# Mutating an antibody Fv against a Paenibacillus helix-turn-helix protein

The binder covers one face of a target helix, where a hydrophobic patch lies among charged side chains, along with neighbouring loops that carry aspartates. The target is a helix-turn-helix domain-containing protein from Paenibacillus, possibly just one domain of it.

Target sequence: MDIDNMDVKEYRKLVGIRIEELRMKYGLQKNEVAAKLGVVPGNIYNYEVGKASPPPQILVQMAELFHTTVDYLTLKTDDPSPRGETDDIDVEQLVNKVWKYKGVELTEEEKMKVYNLLKNGLDLIK

Starting Fv: VH: QVQLVQSGAEVKKPGASVKVSCRASGYAFRLFAVSWVRQAPGQGLEWMGWILARLGKTDYSQKLQGRVTMTTDTSTNTVYMELRTLQSDDTAVYYCARGVLREDGGQRSLNLSVWGQGTTVTVSS VL: DVVMTQSPLSLPVTLGQPASISCRSSQSLVDSDGDNLLNWFQQGPGQSPRRLIYKASNRSSGVPDRFSGSGSGTDFTLKISRVEAEDVGVYYCMQALDARVTFGGGTKVEIK

Backbone model:
Amino acid sequence: MDIDNMDVKEYRKLVGIRIEELRMKYGLQKNEVAAKLGVVPGNIYNYEVGKASPPPQILVQMAELFHTTVDYLTLKTDDPSPRGETDDIDVEQLVNKVWKYKGVELTEEEKMKVYNLLKNGLDLIK
Amino acid sequence: QVQLVQSGAEVKKPGASVKVSCRASGYAFRLFAVSWVRQAPGQGLEWMGWILARLGKTDYSQKLQGRVTMTTDTSTNTVYMELRTLQSDDTAVYYCARGVLREDGGQRSLNLSVWGQGTTVTVSS
Amino acid sequence: DVVMTQSPLSLPVTLGQPASISCRSSQSLVDSDGDNLLNWFQQGPGQSPRRLIYKASNRSSGVPDRFSGSGSGTDFTLKISRVEAEDVGVYYCMQALDARVTFGGGTKVEIK
Repeated sequence: MDIDNMDVKEYRKLVGIRIEELRMKYGLQKNEVAAKLGVVPGNIYNYEVGKASPPPQILVQMAELFHTTVDYLTLKTDDPSPRGETDDIDVEQLVNKVWKYKGVELTEEEKMKVYNLLKNGLDLIK
Repeated sequence: QVQLVQSGAEVKKPGASVKVSCRASGYAFRLFAVSWVRQAPGQGLEWMGWILARLGKTDYSQKLQGRVTMTTDTSTNTVYMELRTLQSDDTAVYYCARGVLREDGGQRSLNLSVWGQGTTVTVSS
Repeated sequence: DVVMTQSPLSLPVTLGQPASISCRSSQSLVDSDGDNLLNWFQQGPGQSPRRLIYKASNRSSGVPDRFSGSGSGTDFTLKISRVEAEDVGVYYCMQALDARVTFGGGTKVEIK
């Protein structure tokens, strides 16, 4: 929204607040999130207090773990979920399927990029 | 388009209270602190306090402690500032201003970036 | 509380000429990363304050490059390289290091 007017330390603090709130919403400790993301608990602490930014791959994994979007985590939207009339769509069930586009199988990376776009698009349907 | 829109002007008698609203839009309301800053006619800016929207946590200037209360309504993205026991020297324009509250090395810091349009409060007998 | 002192209190300037405003704090505004947490605000007649400068020298988005900030520690300066008619108003420094923010007394810039 107004990221260009925001000091980098302020931005990281706000991202960290969203990460902490999502973690607490799901009742997870920092070490549990770290294990699920394949990082050390110190990284989760640093992200939540704003000492470091999650790299893009970690943001995608956080979005999956917390049932949210990279746009929410990076302050591009205030809406934490891909909700609306279709917020009951279980993204994890869809991601477990093999996807094809024009007869070509998507890689897991390509599929996850499309999943995130799908989730963001579903958030706009109301 | 980050925006803070304040309630309209107020005229009060000494001893009354005033409650000014500040409605936020265009940003993630819960993530930010809102400060209130007032400006008496022809005078400078005086910080009154801040409230952290997601927690309702506050800190008030020593001068106003006991007379000021700040609250939030997260369902409407609105901050309220109530000033009690008004006197003529409380006549001022009251501003809300958004900032990020950080803790760094044990130091709590706050910047102000976006300001509301101001609310004129006149206290006259 | 951190005391902020501005000078001058009144600054009449000629259009097209430079202006310089000084701000001094009662204690260092340097944070643990070495950033100077001082802001400058501009308040035009009848208007809300607008942030011009943060961290002593960074211009906010949309602020013309004729505005520049400098200084460190306890001594800071706002400069306007060529004053224009829309620059009239009152300028305030503010320390942002302590969340109990405090403002300088203001400097009124007028066209003479």

HC and LC mark the binder's heavy and light chains, and numbering is sequential along each chain. All structures and binding changes are computed, not measured, and reflect how a structure prediction model rates each variant's interface. Each trial mutates the current lead, the best design so far.

## Trial 1: HC Leu101→Trp and LC Asp31→Tyr

HC Leu101 in CDR-H3 grazes target Lys13, while LC Asp31 in CDR-L1 forms a salt bridge with target Lys9. The variant is predicted to bind far worse than the starting Fv, which remains the current lead. The model cannot place it reliably. The lost charge pair, the added bulk or both may be responsible.

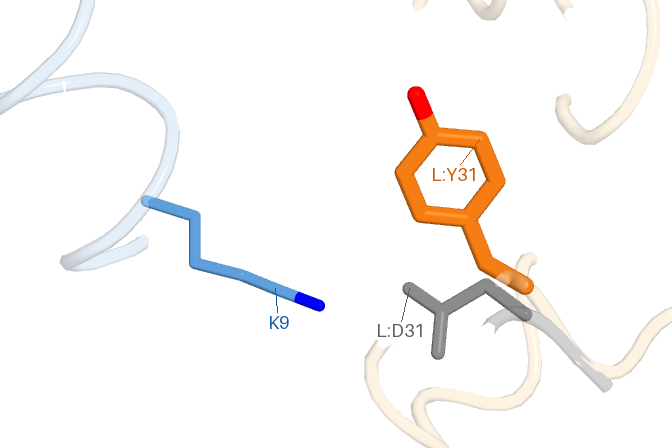
LC Asp31→Tyr overlaid on the earlier pose, with the old side chain gray, the new one orange and target Lys9 blue. Each close-up shows one of several predicted models, with close polar atoms joined by dashes; the text follows the consensus of the predictions, so the two can differ.

## Trial 2: HC Phe32→Arg

HC Phe32 in CDR-H1 rests against target Met6 and Leu14. With arginine here, the modelled interaction gets much weaker, and no dependable complex emerges. This hydrophobic spot probably accommodates a ring far more easily than a charge.

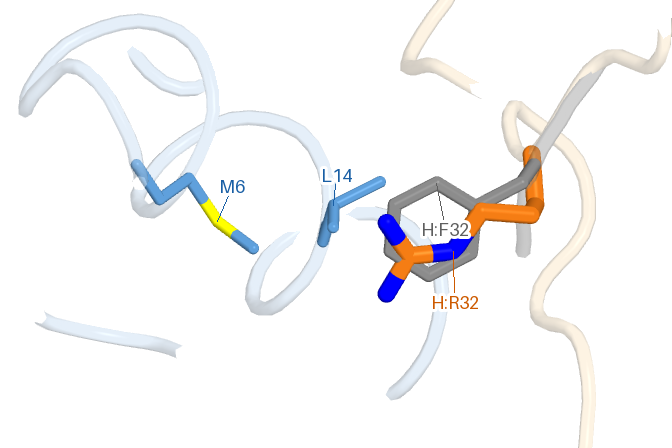
HC Phe32→Arg overlaid on the earlier pose, beside target Met6 and Leu14.

## Trial 3: HC Leu31→Asp

The adjacent HC Leu31 lies against target Leu14, Ile17 and Arg18. This mutant is less likely to bind, by the model. Aspartate still touches target Leu14 and pairs with Arg18, but loses Ile17 and approaches the negative Glu21. The new salt bridge apparently cannot offset the repulsion and lost packing.

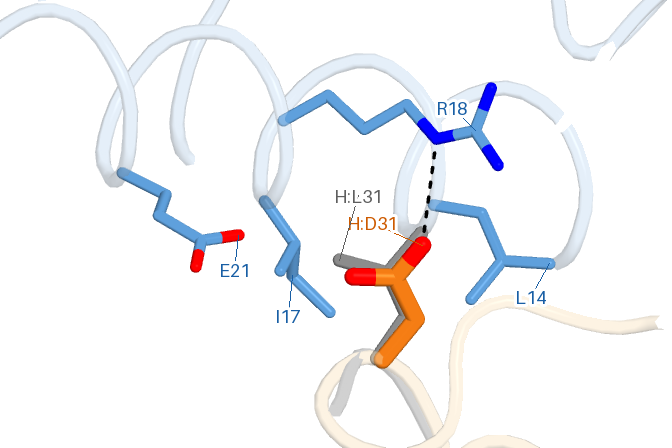
HC Leu31→Asp in the new pose, with target Leu14, Ile17, Arg18 and Glu21.

## Trial 4: HC Arg102→Leu, HC Asp104→Asn and LC Leu97→Ile

HC Arg102 in CDR-H3 contacts target Lys9, Glu10 and Lys13, with its positive charge near that of Lys9. HC Asp104 and LC Leu97 (CDR-L3) make no consistent target contact. The combination is predicted to bind better and becomes the current lead.

HC Leu102 keeps the same neighbours without the charge conflict, and the other new residues stay out of contact. Relieved repulsion is a plausible cause, though no mutation is tested alone.

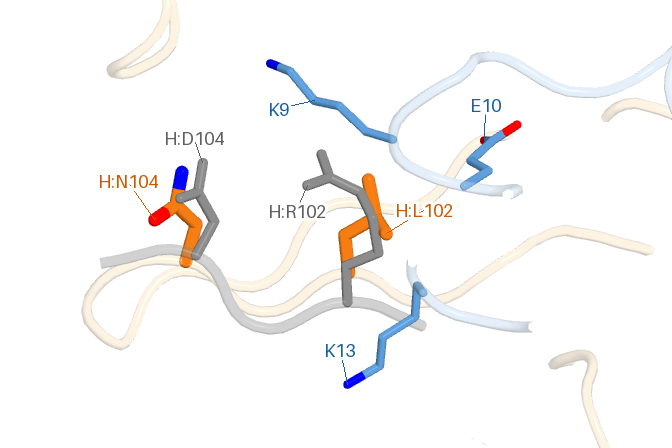
HC Arg102→Leu and HC Asp104→Asn, with target Lys9, Glu10 and Lys13.

## Trial 5: HC Arg54→Leu

HC Arg54 in CDR-H2 leans on target Ile17. The modelled interaction gets weaker, so arginine stays. Leucine meets target Glu21 instead, an acidic neighbour that probably suits a long, positive side chain better.

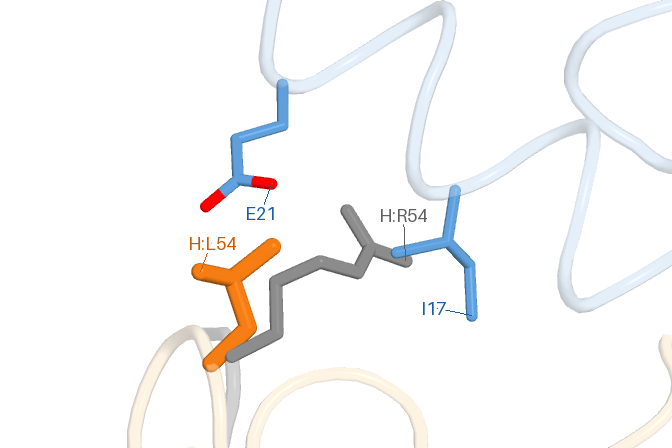
HC Arg54→Leu in the new pose, with target Ile17 and Glu21.

## Trial 6: HC Tyr27→Leu

HC Tyr27 in CDR-H1 only brushes target Asp78. By the model, the leucine variant is far more likely to bind, and it becomes the current lead.

The binder repositions, HC Leu27 settles against target Met1, Lys76, Thr77 and Asp78, and HC Arg54 gains a salt bridge to target Glu21. A smaller side chain may let CDR-H1 fit more closely against this loop surface.

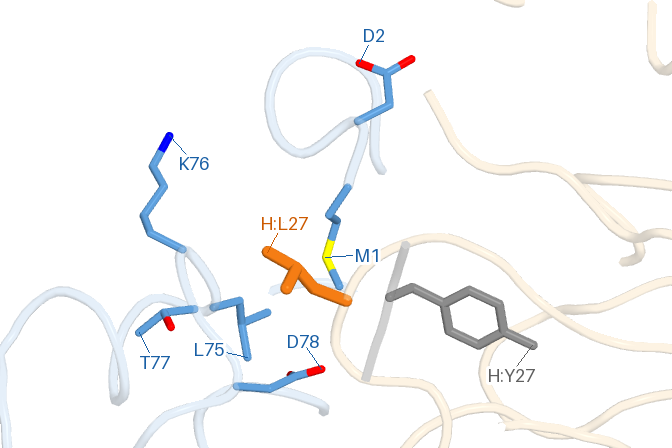
HC Tyr27→Leu, with target Met1, Asp2 and Leu75 through Asp78.

## Trial 7: HC Arg30→Leu, HC Phe32→Asn and HC Leu102→Asn

HC Arg30 in CDR-H1 forms a salt bridge with target Glu21. HC Phe32 covers target Met6 and Leu14, and HC Leu102 meets target Lys9, Glu10 and Lys13. Predicted binding is far worse, and the model finds no trustworthy arrangement. Removing a charge pair while making two hydrophobic residues polar probably strips away too much, though the individual costs are unknown.

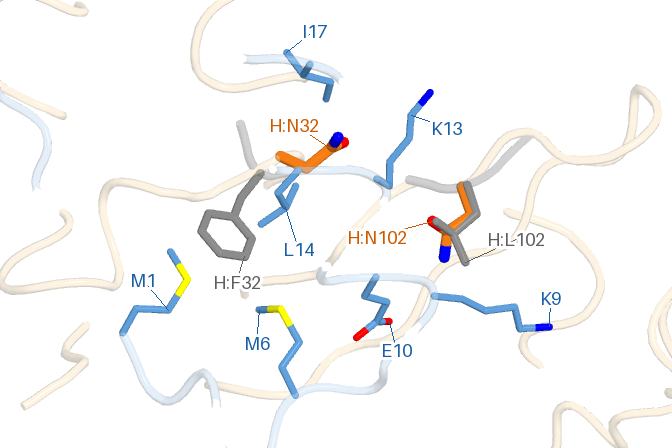
HC Leu102→Asn and HC Phe32→Asn overlaid on the earlier pose, near target Met6, Lys9, Glu10, Lys13 and Leu14.

## Trial 8: HC Ala28→Pro

The backbone of HC Ala28 in CDR-H1 hydrogen-bonds to target Asp78. The mutant is predicted to bind worse.

Proline touches target Asp78 without that bond, and HC Leu27 loses its hold on target Lys76 through Asp78. Other contacts rearrange, bringing HC Arg54 near the like-charged target Lys13. Proline lacks a backbone NH and restricts loop shape, either of which could explain the loss.

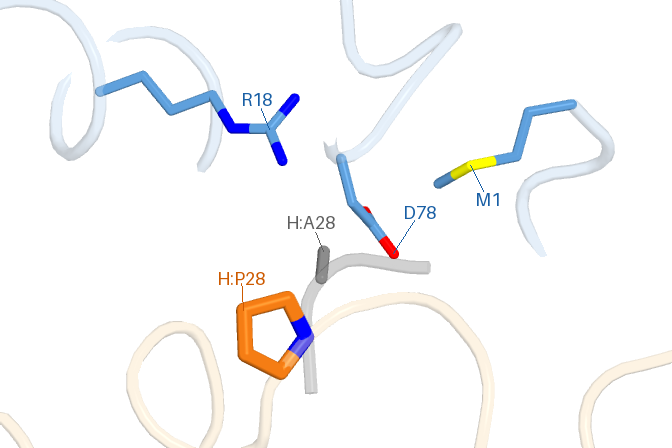
HC Ala28→Pro, with target Met1, Arg18 and Asp78.

## Trial 9: HC Ala28→Pro and HC Leu101→Ala

In the current lead, HC Ala28 still bonds to target Asp78, and HC Leu101 skims target Lys13. Mutating both makes the modelled interaction much weaker.

The binder moves, proline again merely touches target Asp78, and HC Leu27 again leaves that loop. HC Ala101 still skims target Lys13. Since the drop exceeds that for proline alone, HC Leu101 may help shape CDR-H3 despite its marginal contact.

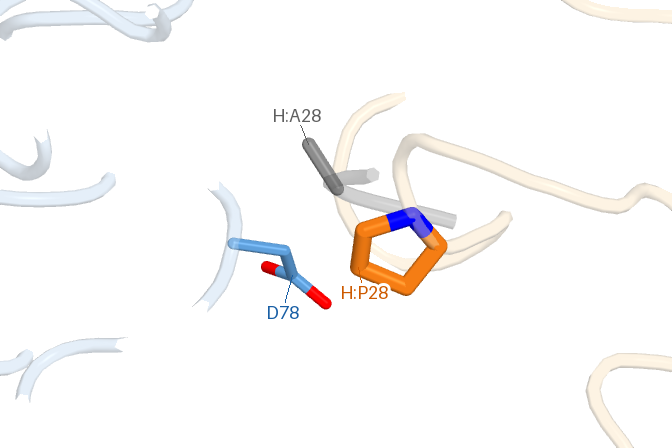
HC Ala28→Pro in the new pose, beside target Asp78.

## Trial 10: HC Val34→Trp and LC Ala96→Ser

Neither HC Val34 in CDR-H1 nor LC Ala96 in CDR-L3 has a lasting target contact. The variant is more likely to bind, by the model, and takes over as the current lead.

Neither new residue engages the target, but the binder shifts. In the framework, HC Ser25 reaches target Glu108 and HC Asn77 hydrogen-bonds to target Asn96, while HC Arg54 in CDR-H2 loses its bridge to target Glu21. The effect seems indirect and cannot be assigned to either mutation.

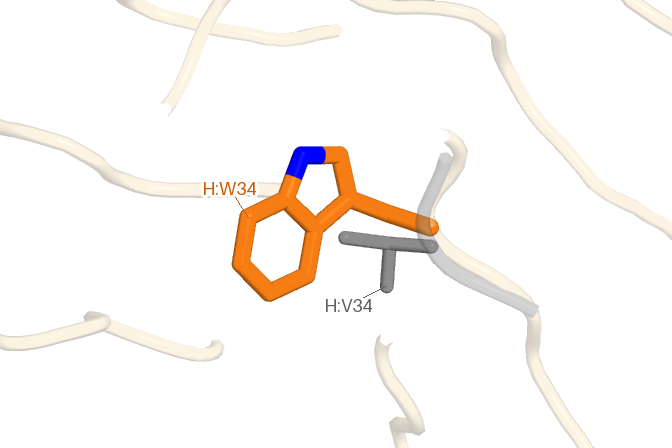
HC Val34→Trp in the new pose, with no target residue close enough to draw.

## Trial 11: HC Arg98→Gly, HC Val100→Thr and LC Tyr54→Phe

In CDR-H3, HC Arg98 grazes target Asp2, and HC Val100 nestles among target Glu10, Lys13 and Leu14. Framework residue LC Tyr54 rests on target Asp7. The modelled interaction weakens.

In an altered pose, HC Thr100 retains only target Glu10, while LC Phe54 hardly reaches target Asp7 and HC Gly98 just brushes target Met1. New HC contacts with target Met1 and Ile3 apparently fail to make up for the thinner packing.

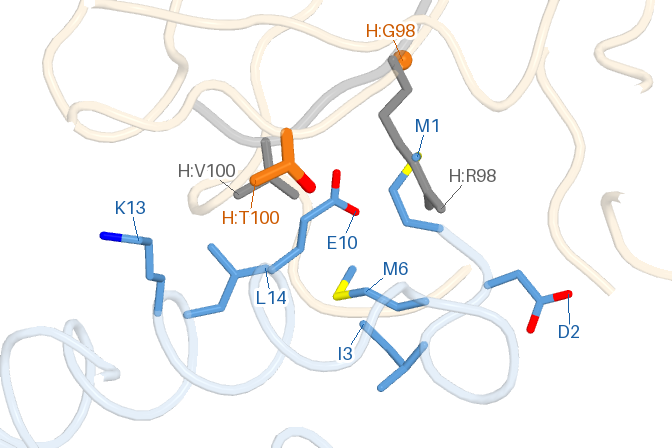
HC Val100→Thr and HC Arg98→Gly, near target Met1, Asp2, Glu10, Lys13 and Leu14.

## Trial 12: LC Ser61→Ile

LC Ser61 in CDR-L2 lightly touches target Asn5. Predicted binding is essentially unchanged, and serine stays. Isoleucine makes fuller contact with target Asn5, but the HC framework contacts with target Glu108 and Asn96 disappear, perhaps cancelling the gain.

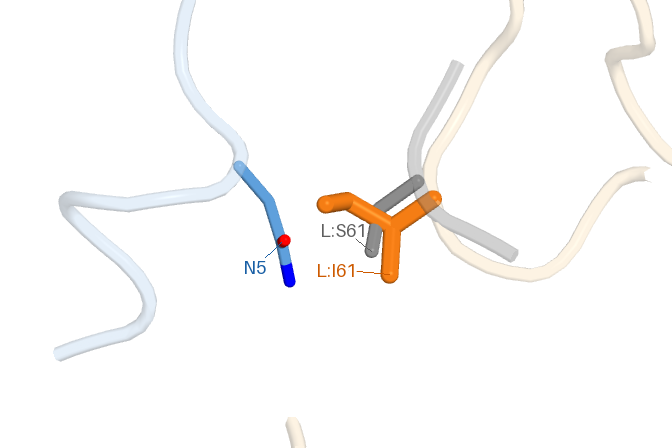
LC Ser61→Ile beside target Asn5.

## Trial 13: HC Ala28→Lys, HC Leu31→Val and HC Arg98→His

HC Ala28 bonds to target Asp78, HC Leu31 covers target Leu14, Ile17 and Arg18, and HC Arg98 just reaches target Asp2. The model makes this variant far less likely to bind.

The binder shifts, and HC Lys28 pairs with target Asp4. HC Val31 makes only glancing contacts, HC His98 has none that persist, and HC Leu27 leaves its target loop. Lost CDR-H1 packing probably outweighs both the salt bridge and new backbone bonds to target Asp78.

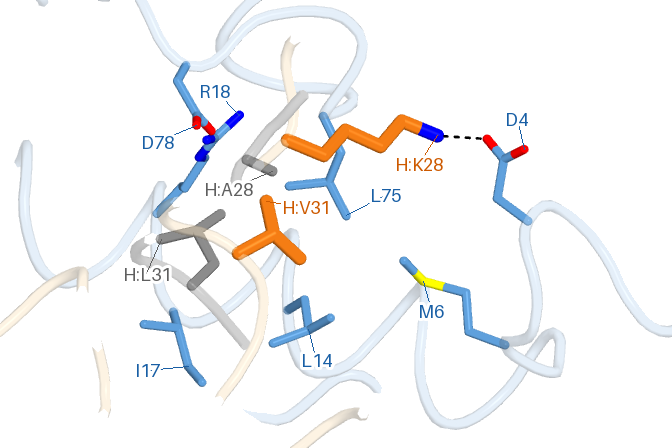
HC Leu31→Val and HC Ala28→Lys, near target Asp4, Leu14, Ile17, Arg18 and Asp78.

## Trial 14: HC Val100→Glu, HC Leu102→Pro and LC Tyr54→Arg

HC Val100 and HC Leu102 together cover target Lys9, Glu10, Lys13 and Leu14, while LC Tyr54 meets target Asp7. The result is a much weaker modelled interaction.

With the binder displaced, HC Glu100 sits near target Glu10, LC Lys55 nears target Lys9, and HC Pro102 falls out of contact. LC Arg54 gains a salt bridge to target Asp7, which seems too little against the like-charge pairs and lost packing.

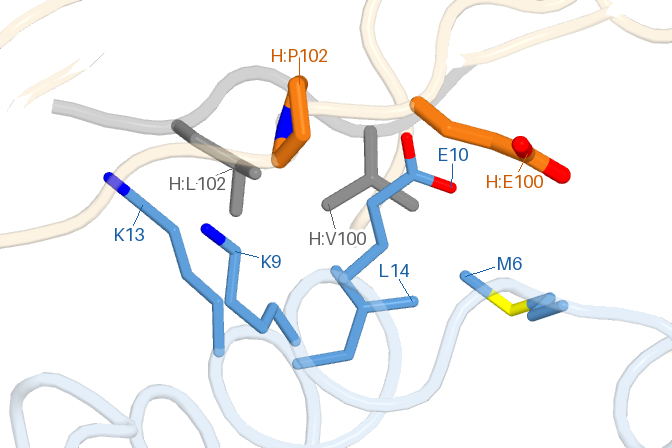
HC Val100→Glu and HC Leu102→Pro, with target Met6, Lys9, Glu10, Lys13 and Leu14.

## Trial 15: HC Leu27→Val, HC Arg30→Leu and LC Lys55→Arg

HC Leu27 lies along target Lys76 through Asp78. HC Arg30 pairs with target Glu21, and LC Lys55 in CDR-L2 with target Asp7. The variant is predicted to bind worse.

CDR-H1 resettles, with HC Val27 only grazing the target loop and HC Leu30 contacting target Asp78 instead of Glu21. LC Arg55 keeps the bridge to target Asp7 but approaches the positive Lys9. Any of these changes could contribute.

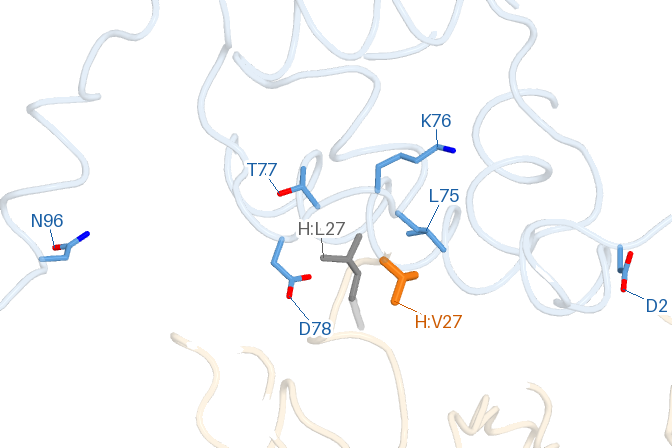
HC Leu27→Val, with target Asp2, Leu75 through Asp78, and Asn96.

## The best design

The best design comes from trial 10 and is predicted to bind far better than the start. It carries HC Tyr27→Leu, Val34→Trp, Arg102→Leu and Asp104→Asn, plus LC Ala96→Ser and Leu97→Ile.

Final Fv: VH: QVQLVQSGAEVKKPGASVKVSCRASGLAFRLFAWSWVRQAPGQGLEWMGWILARLGKTDYSQKLQGRVTMTTDTSTNTVYMELRTLQSDDTAVYYCARGVLLENGGQRSLNLSVWGQGTTVTVSS VL: DVVMTQSPLSLPVTLGQPASISCRSSQSLVDSDGDNLLNWFQQGPGQSPRRLIYKASNRSSGVPDRFSGSGSGTDFTLKISRVEAEDVGVYYCMQSIDARVTFGGGTKVEIK

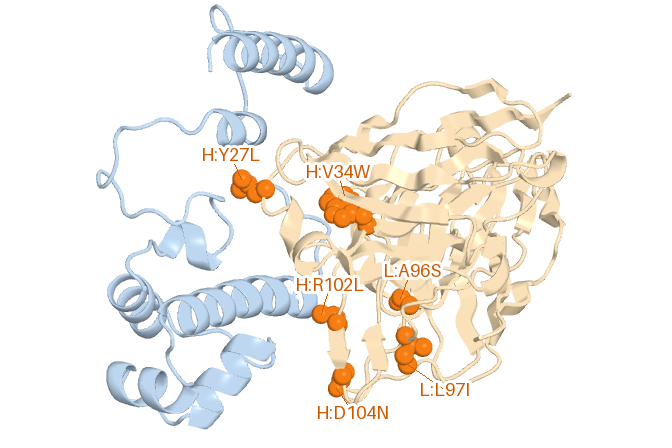
The final complex, with the target pale blue, the binder pale orange and side chains that differ from the start as orange spheres.

## What this target wants from a binder

The predictions favor nonpolar side chains along the target helix: HC Leu31 and Phe32 over target Met6, Leu14 and Ile17, and HC Val100 and Leu102 around target Glu10 and Lys13. At the target's Lys76 to Asp78 loop, they favor leucine over tyrosine at HC position 27, beside an HC Ala28 backbone free to hydrogen-bond.

Complementary charges surround this core in the best model. HC Arg30 meets target Glu21, LC Asp31, Asp33 and Asp35 meet target Lys9, and LC Lys55 meets target Asp7, although none is tested alone. Keeping HC Arg54 and probably HC Leu101 is also favored, as is the non-contacting pair HC Trp34 and LC Ser96.

The predictions argue against charges on the hydrophobic patch and proline at HC position 28. Less directly, they discourage like charges near target Lys9 or Glu10, and shortening the CDR-H1 leucines to valine.